Side-chain preferences at a nanobody interface with a DUF2442 protein

The target is a DUF2442 domain-containing protein from an unclassified Aureimonas: MTYRIQQAHALDNHRLRIVWTDGLTGTVDFERFMRTVPIYAALHDPAVFRDVRLYEYGHSIYWMGPDGCEIDICPDVLRAEIDPDVAAWIDTMASDQNRQSAAE

The starting binder is a nanobody of 121 residues: QVQLVESGGGLVQAGGSLRLSCAASGFTFLVWRMEWYRQAPGKEREGVASIRLDGHGTRYADSVKGRFTISRDNAKNTVYLQMNSLKPEDTAVYYCNVEGYSRSLGLRAYWGQGTQVTVSA

Here is the predicted structure of the unmutated complex.
């Protein structure tokens, strides 16, 4: 299922307010991600985090990293933080991925 | 138990090549991004290359662009780093890193134990 983002706004304390084109609205807490996921280290700078951008046609969000490369997030991971049905579907994808790579 | 097994490190002369591998197994979450990091003695760990599950967003440190290539084999959940035109400055322990997601844990990064790459002049 393809989810499109209509708006994304940075809030205090490394949170994002996201409005999806299907009307779902929610707040995603990036602090947990930034503590444990090194690619997001640049987002600790509030000026970087505040400059969140939307890809053309709203298929996800990104920031500009210090090396000139885009820092992005999987759109399904982003949606799963506020939509339990997508979170459950991701567990199904994870089972398929694990089955492909190894026995059990 | 999440396991990340790096291999392919070793000693090589400047100008040479090495290919690192990292096989990920034992996960119950979605591995959506795989990365290589390195740490030289007395320095902070730094990112080297990154690749997403969908092949989008491949990323390289400026110091390795044009010399290193990251790739992944999704059927094996294995990430590779082809290192060409190696320089003594590339000497470091290279670490595999995977980013996984589940609702209960959110987004997490998991580290391998590292493999030594030594480039002699």

Numbering is sequential along each chain and follows no antibody scheme. The site is largely helical. The binder's CDR1 lies along target Ile90 to Asn98, its CDR3 reaches target Phe33, Thr36, Val77 and Glu81, and its Arg33 and Arg52 pair with target Asp72. All structures, and all gains, losses and neutral effects, are computational estimates rather than measurements.

The first trial makes p.Leu107Phe in the binder's CDR3, where leucine rests against target Phe33, Val37 and Tyr40. The edit is predicted to destabilize binding relative to the parent, the best design so far. The variant cannot be placed reliably, perhaps because a rigid ring fits this space poorly.

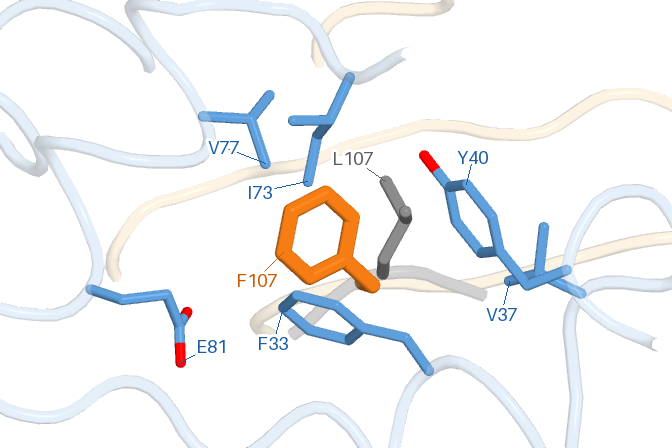
The p.Leu107Phe edit is overlaid on the parent's pose near target Phe33, Val37 and Tyr40, with the old side chain gray, the new orange and the target blue. Each close-up shows one of several predicted models, with close polar atoms joined by dashes; a bond that most other predictions lack is treated as absent in the text.

Trial 2 combines p.Gly106Ala and p.Arg108Asn. The glycine grazes target Arg32, Phe33 and Glu81, while the arginine contacts target Thr36. This binder is predicted to engage less tightly than the parent. No dependable pose emerges; the loop may need glycine's flexibility, but neither edit is isolated.

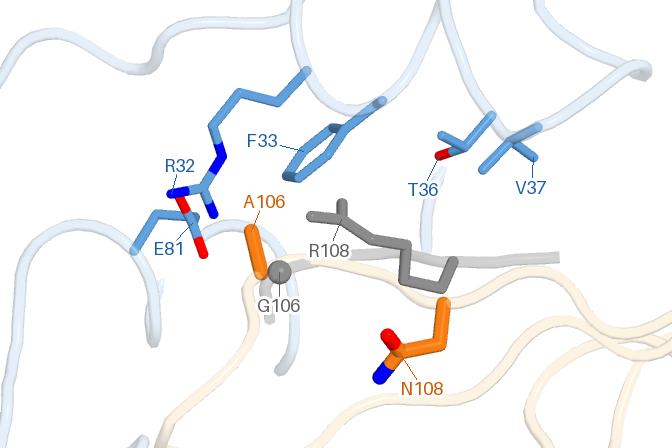
The p.Gly106Ala and p.Arg108Asn edits are overlaid on the parent's pose near target Arg32 and Thr36.

Trial 3 pairs p.Phe27Trp with p.Tyr101Asp. The phenylalanine meets target Gln97 and Asn98; the tyrosine lies among target Val77, Ala80 and Ile90 and hydrogen-bonds to Glu81. Together the edits shift predicted binding very unfavorably. The pose is unresolved, although a carboxylate in a hydrophobic pocket beside a glutamate is a plausible cause.

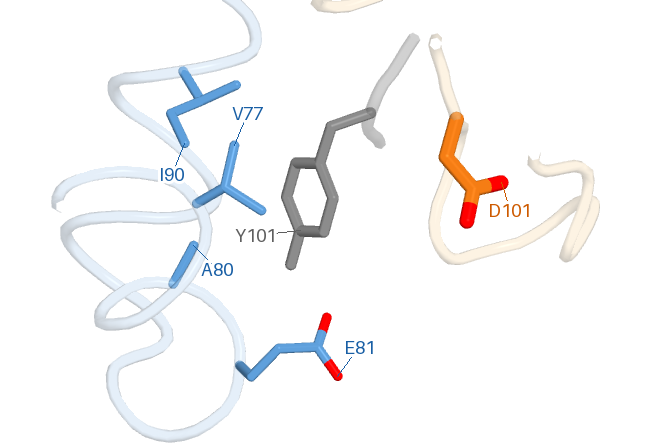
The p.Tyr101Asp edit is overlaid on the parent's pose near target Val77, Glu81 and Ile90.

Trial 4 makes p.Phe27Asp and p.Val31Arg, at residues whose backbones bond to target Asn98 and Gln97, respectively. Predicted affinity holds, and the parent is retained. Binder Asp27 keeps little contact, while Arg31 hydrogen-bonds to both target residues. These gains may offset the losses, which include CDR3's bonds to target Thr36.

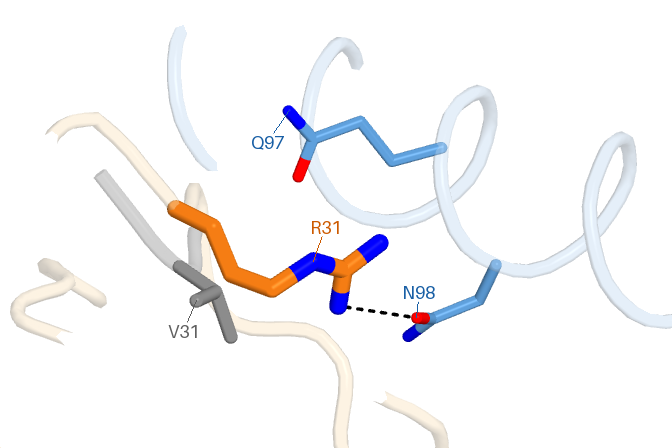
The p.Val31Arg edit is shown with target Gln97 and Asn98.

Trial 5 introduces p.Leu30Phe, where leucine touches target Ile90, Met93 and Ala94. The computed verdict is stabilizing, and the edit is carried forward. The ring keeps those contacts and reaches target Gln97, probably covering the helix face more fully.

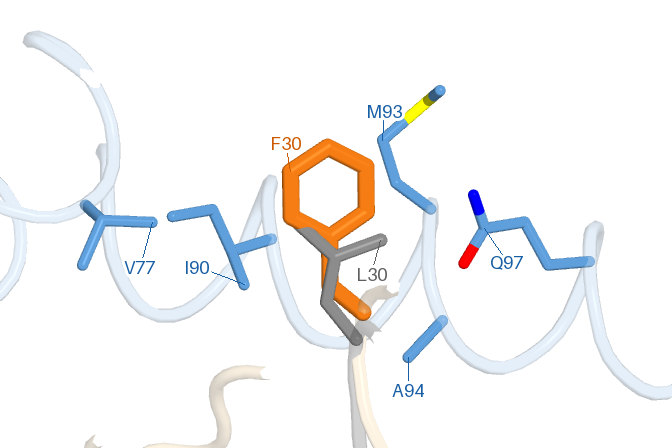
The p.Leu30Phe edit is shown with target Ile90, Met93, Ala94 and Gln97.

Trial 6 makes p.Leu107Pro, replacing a leucine that now contacts target Phe33, Tyr40 and Val77. This binder is predicted to engage more tightly and becomes the parent. Proline sits against target Arg32 and Phe33, retaining the backbone bond to Thr36, while binder Arg103 gains contacts with target Ala88 and Asp91. The compact ring may hold the loop in a suitable shape.

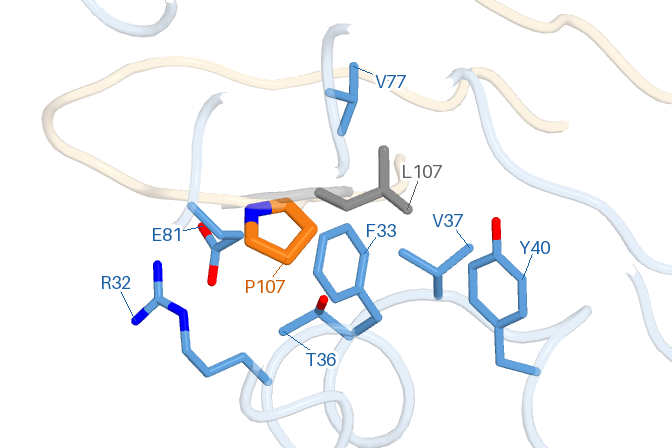
The p.Leu107Pro edit is shown with target Arg32, Phe33 and Thr36.

Trial 7 tests p.Tyr101His in the pocket formed by target Phe33, Val77, Ala80, Glu81 and Ile90. The edit shifts predicted binding sharply for the worse. No reliable placement is found; histidine is probably too small and polar to replace tyrosine here.

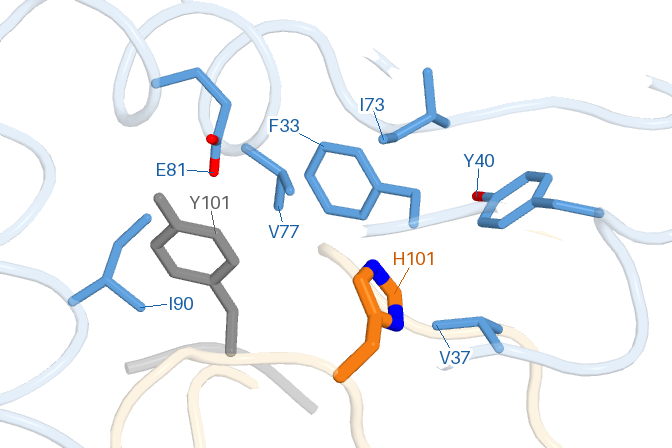
The p.Tyr101His edit is overlaid on the parent's pose near target Phe33, Val77 and Glu81.

Trial 8 combines p.Phe27Leu, p.Asn97Leu and p.Tyr101Trp. The phenylalanine lies against target Gln97 and Asn98, the asparagine brushes target Pro38, and the tyrosine occupies its pocket. Predicted affinity increases, and all three edits are kept. Binder Trp101 preserves the bond to target Glu81 and adds contact with Ala87; binder Leu97 packs against target Pro38; binder Leu27 retains only its backbone bond. Fuller hydrophobic packing is a likely explanation, though no single edit can be credited.

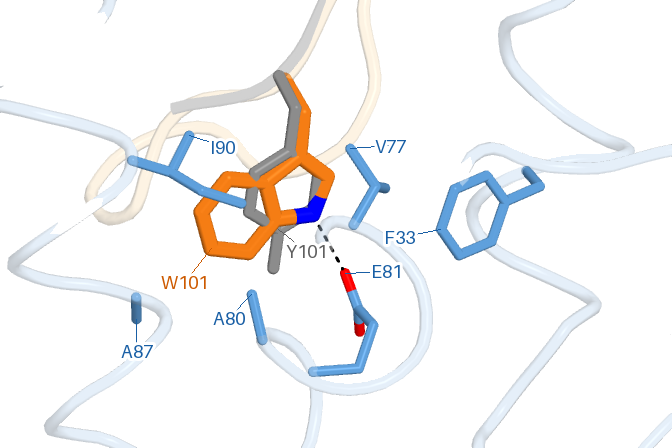
The p.Tyr101Trp edit is shown with target Phe33, Glu81, Ala87 and Ile90.

Trial 9 makes p.Arg108Lys, where arginine now only skims target Thr36 and Val37. The computed effect is neutral, so the parent stands. Lysine is similarly peripheral, suggesting that neither side chain contributes much.

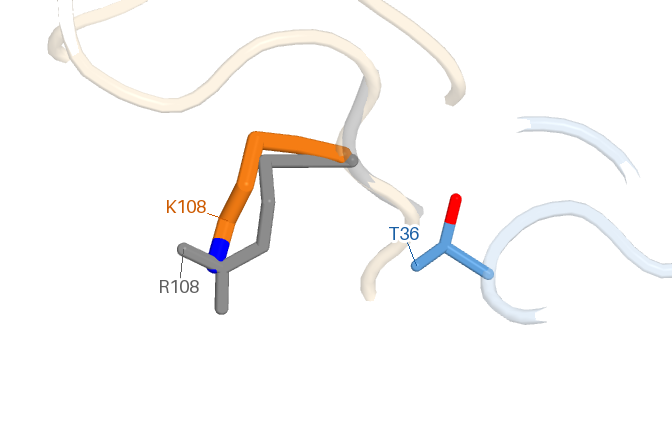
The p.Arg108Lys edit is shown with target Thr36.

Trial 10 joins p.Phe29Arg to p.Arg108Leu. Both old residues make marginal contact, the first with target Ala94, Gln97 and Asn98, the second with Thr36 and Val37. The variant is predicted to bind more tightly and replaces the parent. The backbones of binder Arg29 and Thr28 now bond to target Asn98, and binder Tyr37 and Glu99 gain bonds to target Ile39 and Tyr40. Binder Leu108 remains marginal, so the pair may act indirectly, by adjusting how the loops sit.

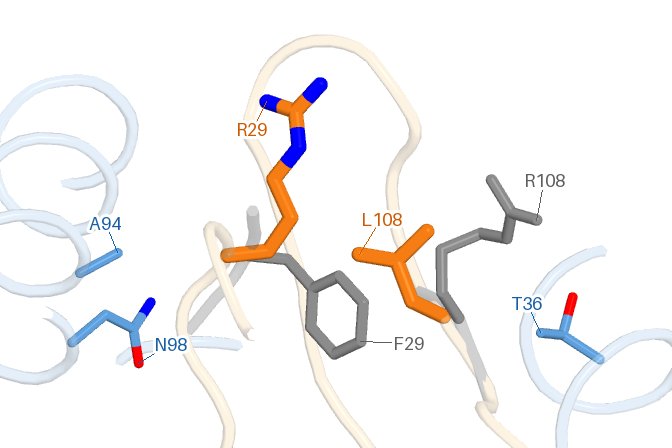
The p.Phe29Arg and p.Arg108Leu edits are shown with target Thr36, Ala94 and Asn98.

Trial 11 introduces p.Pro107Trp, where proline touches target Arg32, Phe33 and Thr36. The edit moves modelled binding in a strongly unfavorable direction. As with phenylalanine here, no credible pose results, suggesting too little room for an aromatic ring.

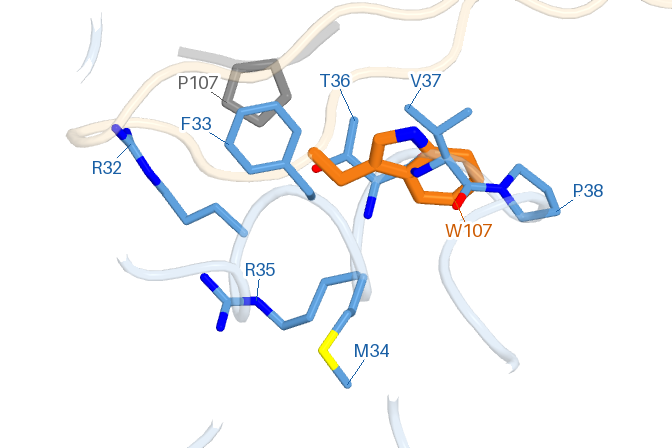
The p.Pro107Trp edit is overlaid on the parent's pose near target Arg32, Phe33 and Thr36.

Trial 12 makes p.Arg52Val in CDR2, where arginine forms a salt bridge with target Asp72. Predicted affinity is about unchanged, and the edit is not kept. Valine makes no persistent contact; the bridge may be dispensable because binder Arg33 also pairs with that aspartate.

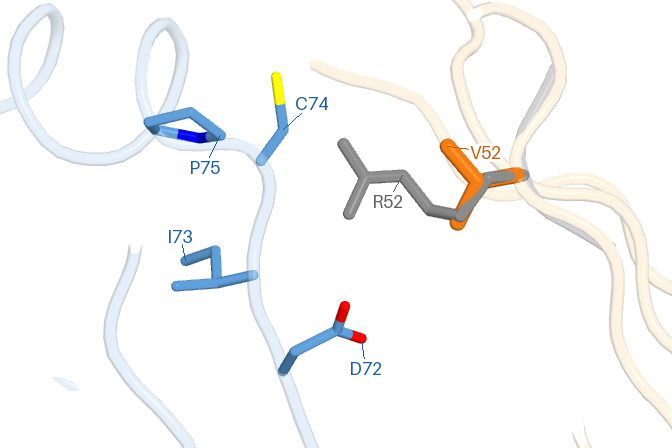
The p.Arg52Val edit is shown with target Asp72.

Trial 13 combines the reversions p.Trp101Tyr and p.Pro107Leu with p.Ala109Leu. The tryptophan fills the pocket by target Glu81, while the proline and alanine both touch target Thr36. The combination is computed to be strongly destabilizing. The binder shifts, its Tyr101 lacks the contact with target Ala87, and both leucines meet target Val37 rather than Thr36. Undoing earlier edits probably contributes, but the share of p.Ala109Leu is unknown.

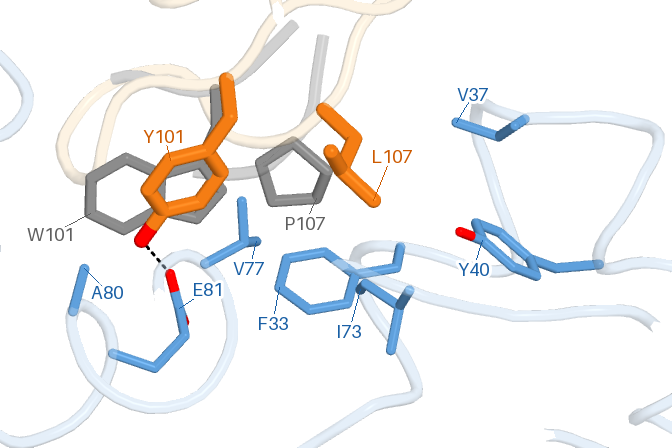
The p.Trp101Tyr and p.Pro107Leu edits are shown with target Phe33, Val37 and Glu81.

Trial 14 makes p.Thr28Ala, p.Arg52Glu and p.Gly106Ser. The old residues respectively bond to target Asn98, pair with Asp72, and graze Arg32 and Glu81. This binder is expected to engage far less tightly than the parent, and its pose is uncertain. Because valine is tolerated at binder position 52, repulsion from target Asp72 or loss of the glycine is a likelier cause than the missing bridge.

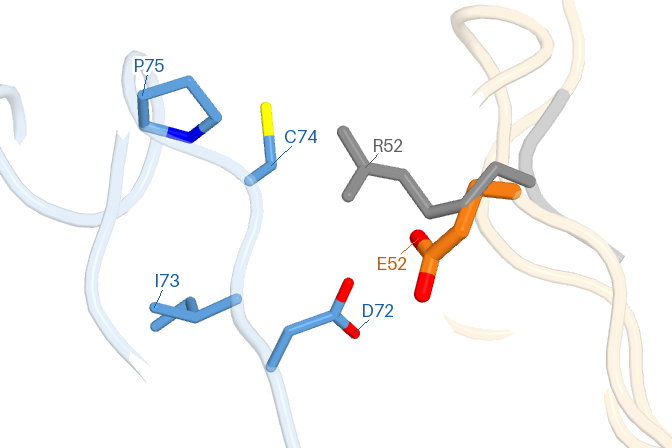
The p.Arg52Glu edit is overlaid on the parent's pose near target Asp72.

Trial 15 tests p.Phe30Met, where the ring contacts target Val77, Ile90, Met93 and Ala94. The edit leaves predicted binding about where it was, and the parent stays. Methionine packs only against target Ile90, so the contacts do not explain this tolerance.

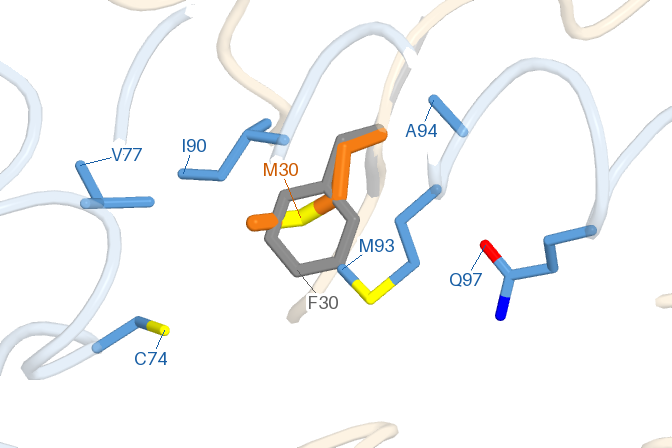
The p.Phe30Met edit is shown with target Val77, Ile90, Met93 and Ala94.

Trial 16 combines p.Leu27Met, p.Val31Pro and p.Ser102Asp. The leucine and valine backbones bond to target Asn98 and Gln97, and the serine lightly touches target Asp91. Predicted affinity decreases greatly. Both bonds disappear, and binder Asp102 lies close to target Asp91. Disturbed CDR1 anchoring and charge repulsion may both contribute.

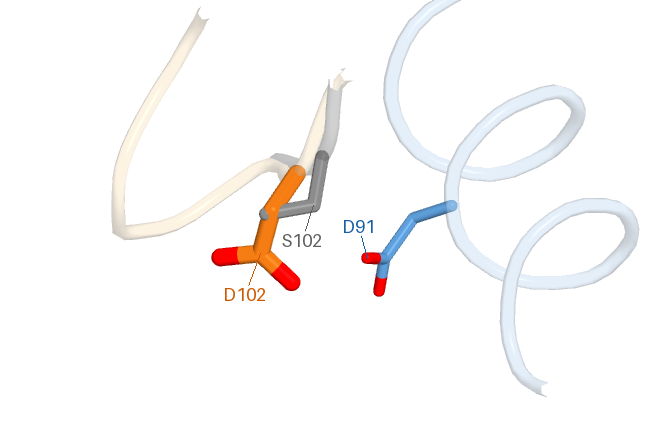
The p.Ser102Asp edit is shown with target Asp91.

Trial 17 makes p.Arg29Ser, p.Phe30Trp and p.Ala109Phe. The old residues respectively bond to target Asn98, cover the patch around Ile90, and touch Thr36. The computed verdict is strongly destabilizing. Binder Ser29 loses the bond, Phe109 finds no lasting contact, and Trp30 meets target Trp89, Ile90 and Met93 in a shifted pose. Added bulk may displace the binder, though the edits are not separated.

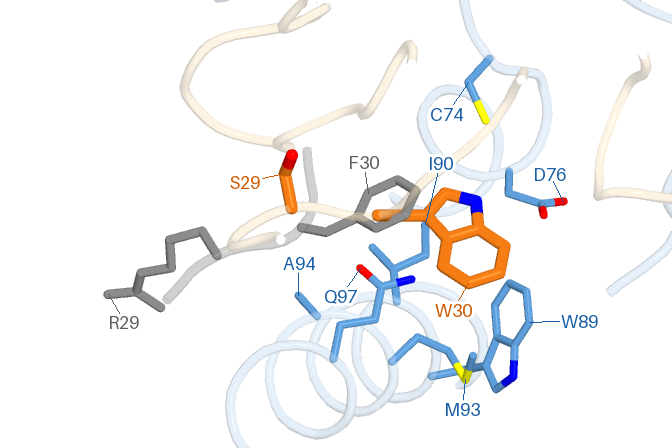
The p.Phe30Trp and p.Arg29Ser edits are shown with target Trp89, Ile90, Met93 and Gln97.

The best design is that of trial 10, carrying p.Phe27Leu, p.Phe29Arg, p.Leu30Phe, p.Asn97Leu, p.Tyr101Trp, p.Leu107Pro and p.Arg108Leu. Its interface is modelled with confidence, and it is predicted to bind far better than the starting nanobody.

Its sequence is: QVQLVESGGGLVQAGGSLRLSCAASGLTRFVWRMEWYRQAPGKEREGVASIRLDGHGTRYADSVKGRFTISRDNAKNTVYLQMNSLKPEDTAVYYCLVEGWSRSLGPLAYWGQGTQVTVSA

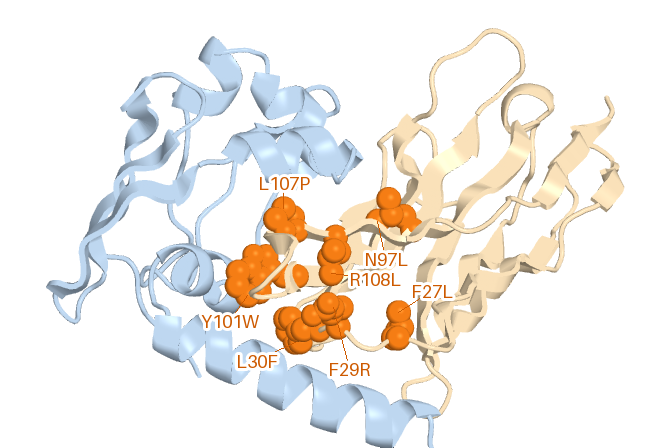
The final complex shows the target in pale blue and the binder in pale orange, with side chains that differ from the start as orange spheres.

The predictions favor a binder with a large aromatic residue at position 101 that fills the pocket around target Val77 and Ile90 while hydrogen-bonding to Glu81. They favor proline at binder position 107, against target Arg32 and Phe33, and phenylalanine or methionine at binder position 30, against target Ile90. CDR1 backbone bonds to target Gln97 and Asn98, hydrophobic cover for target Pro38 and positive charge near target Asp72 complete the modelled interface, while binder position 108 accepts several side chains.

The predictions disfavor histidine at binder position 101 and aromatic rings at 107. Less certainly, because the evidence comes from combined edits, they also disfavor acidic residues at binder positions 52, 101 and 102, which face target carboxylates, as well as replacement of binder Gly106, proline at 31, tryptophan at 30 and added bulk at 109.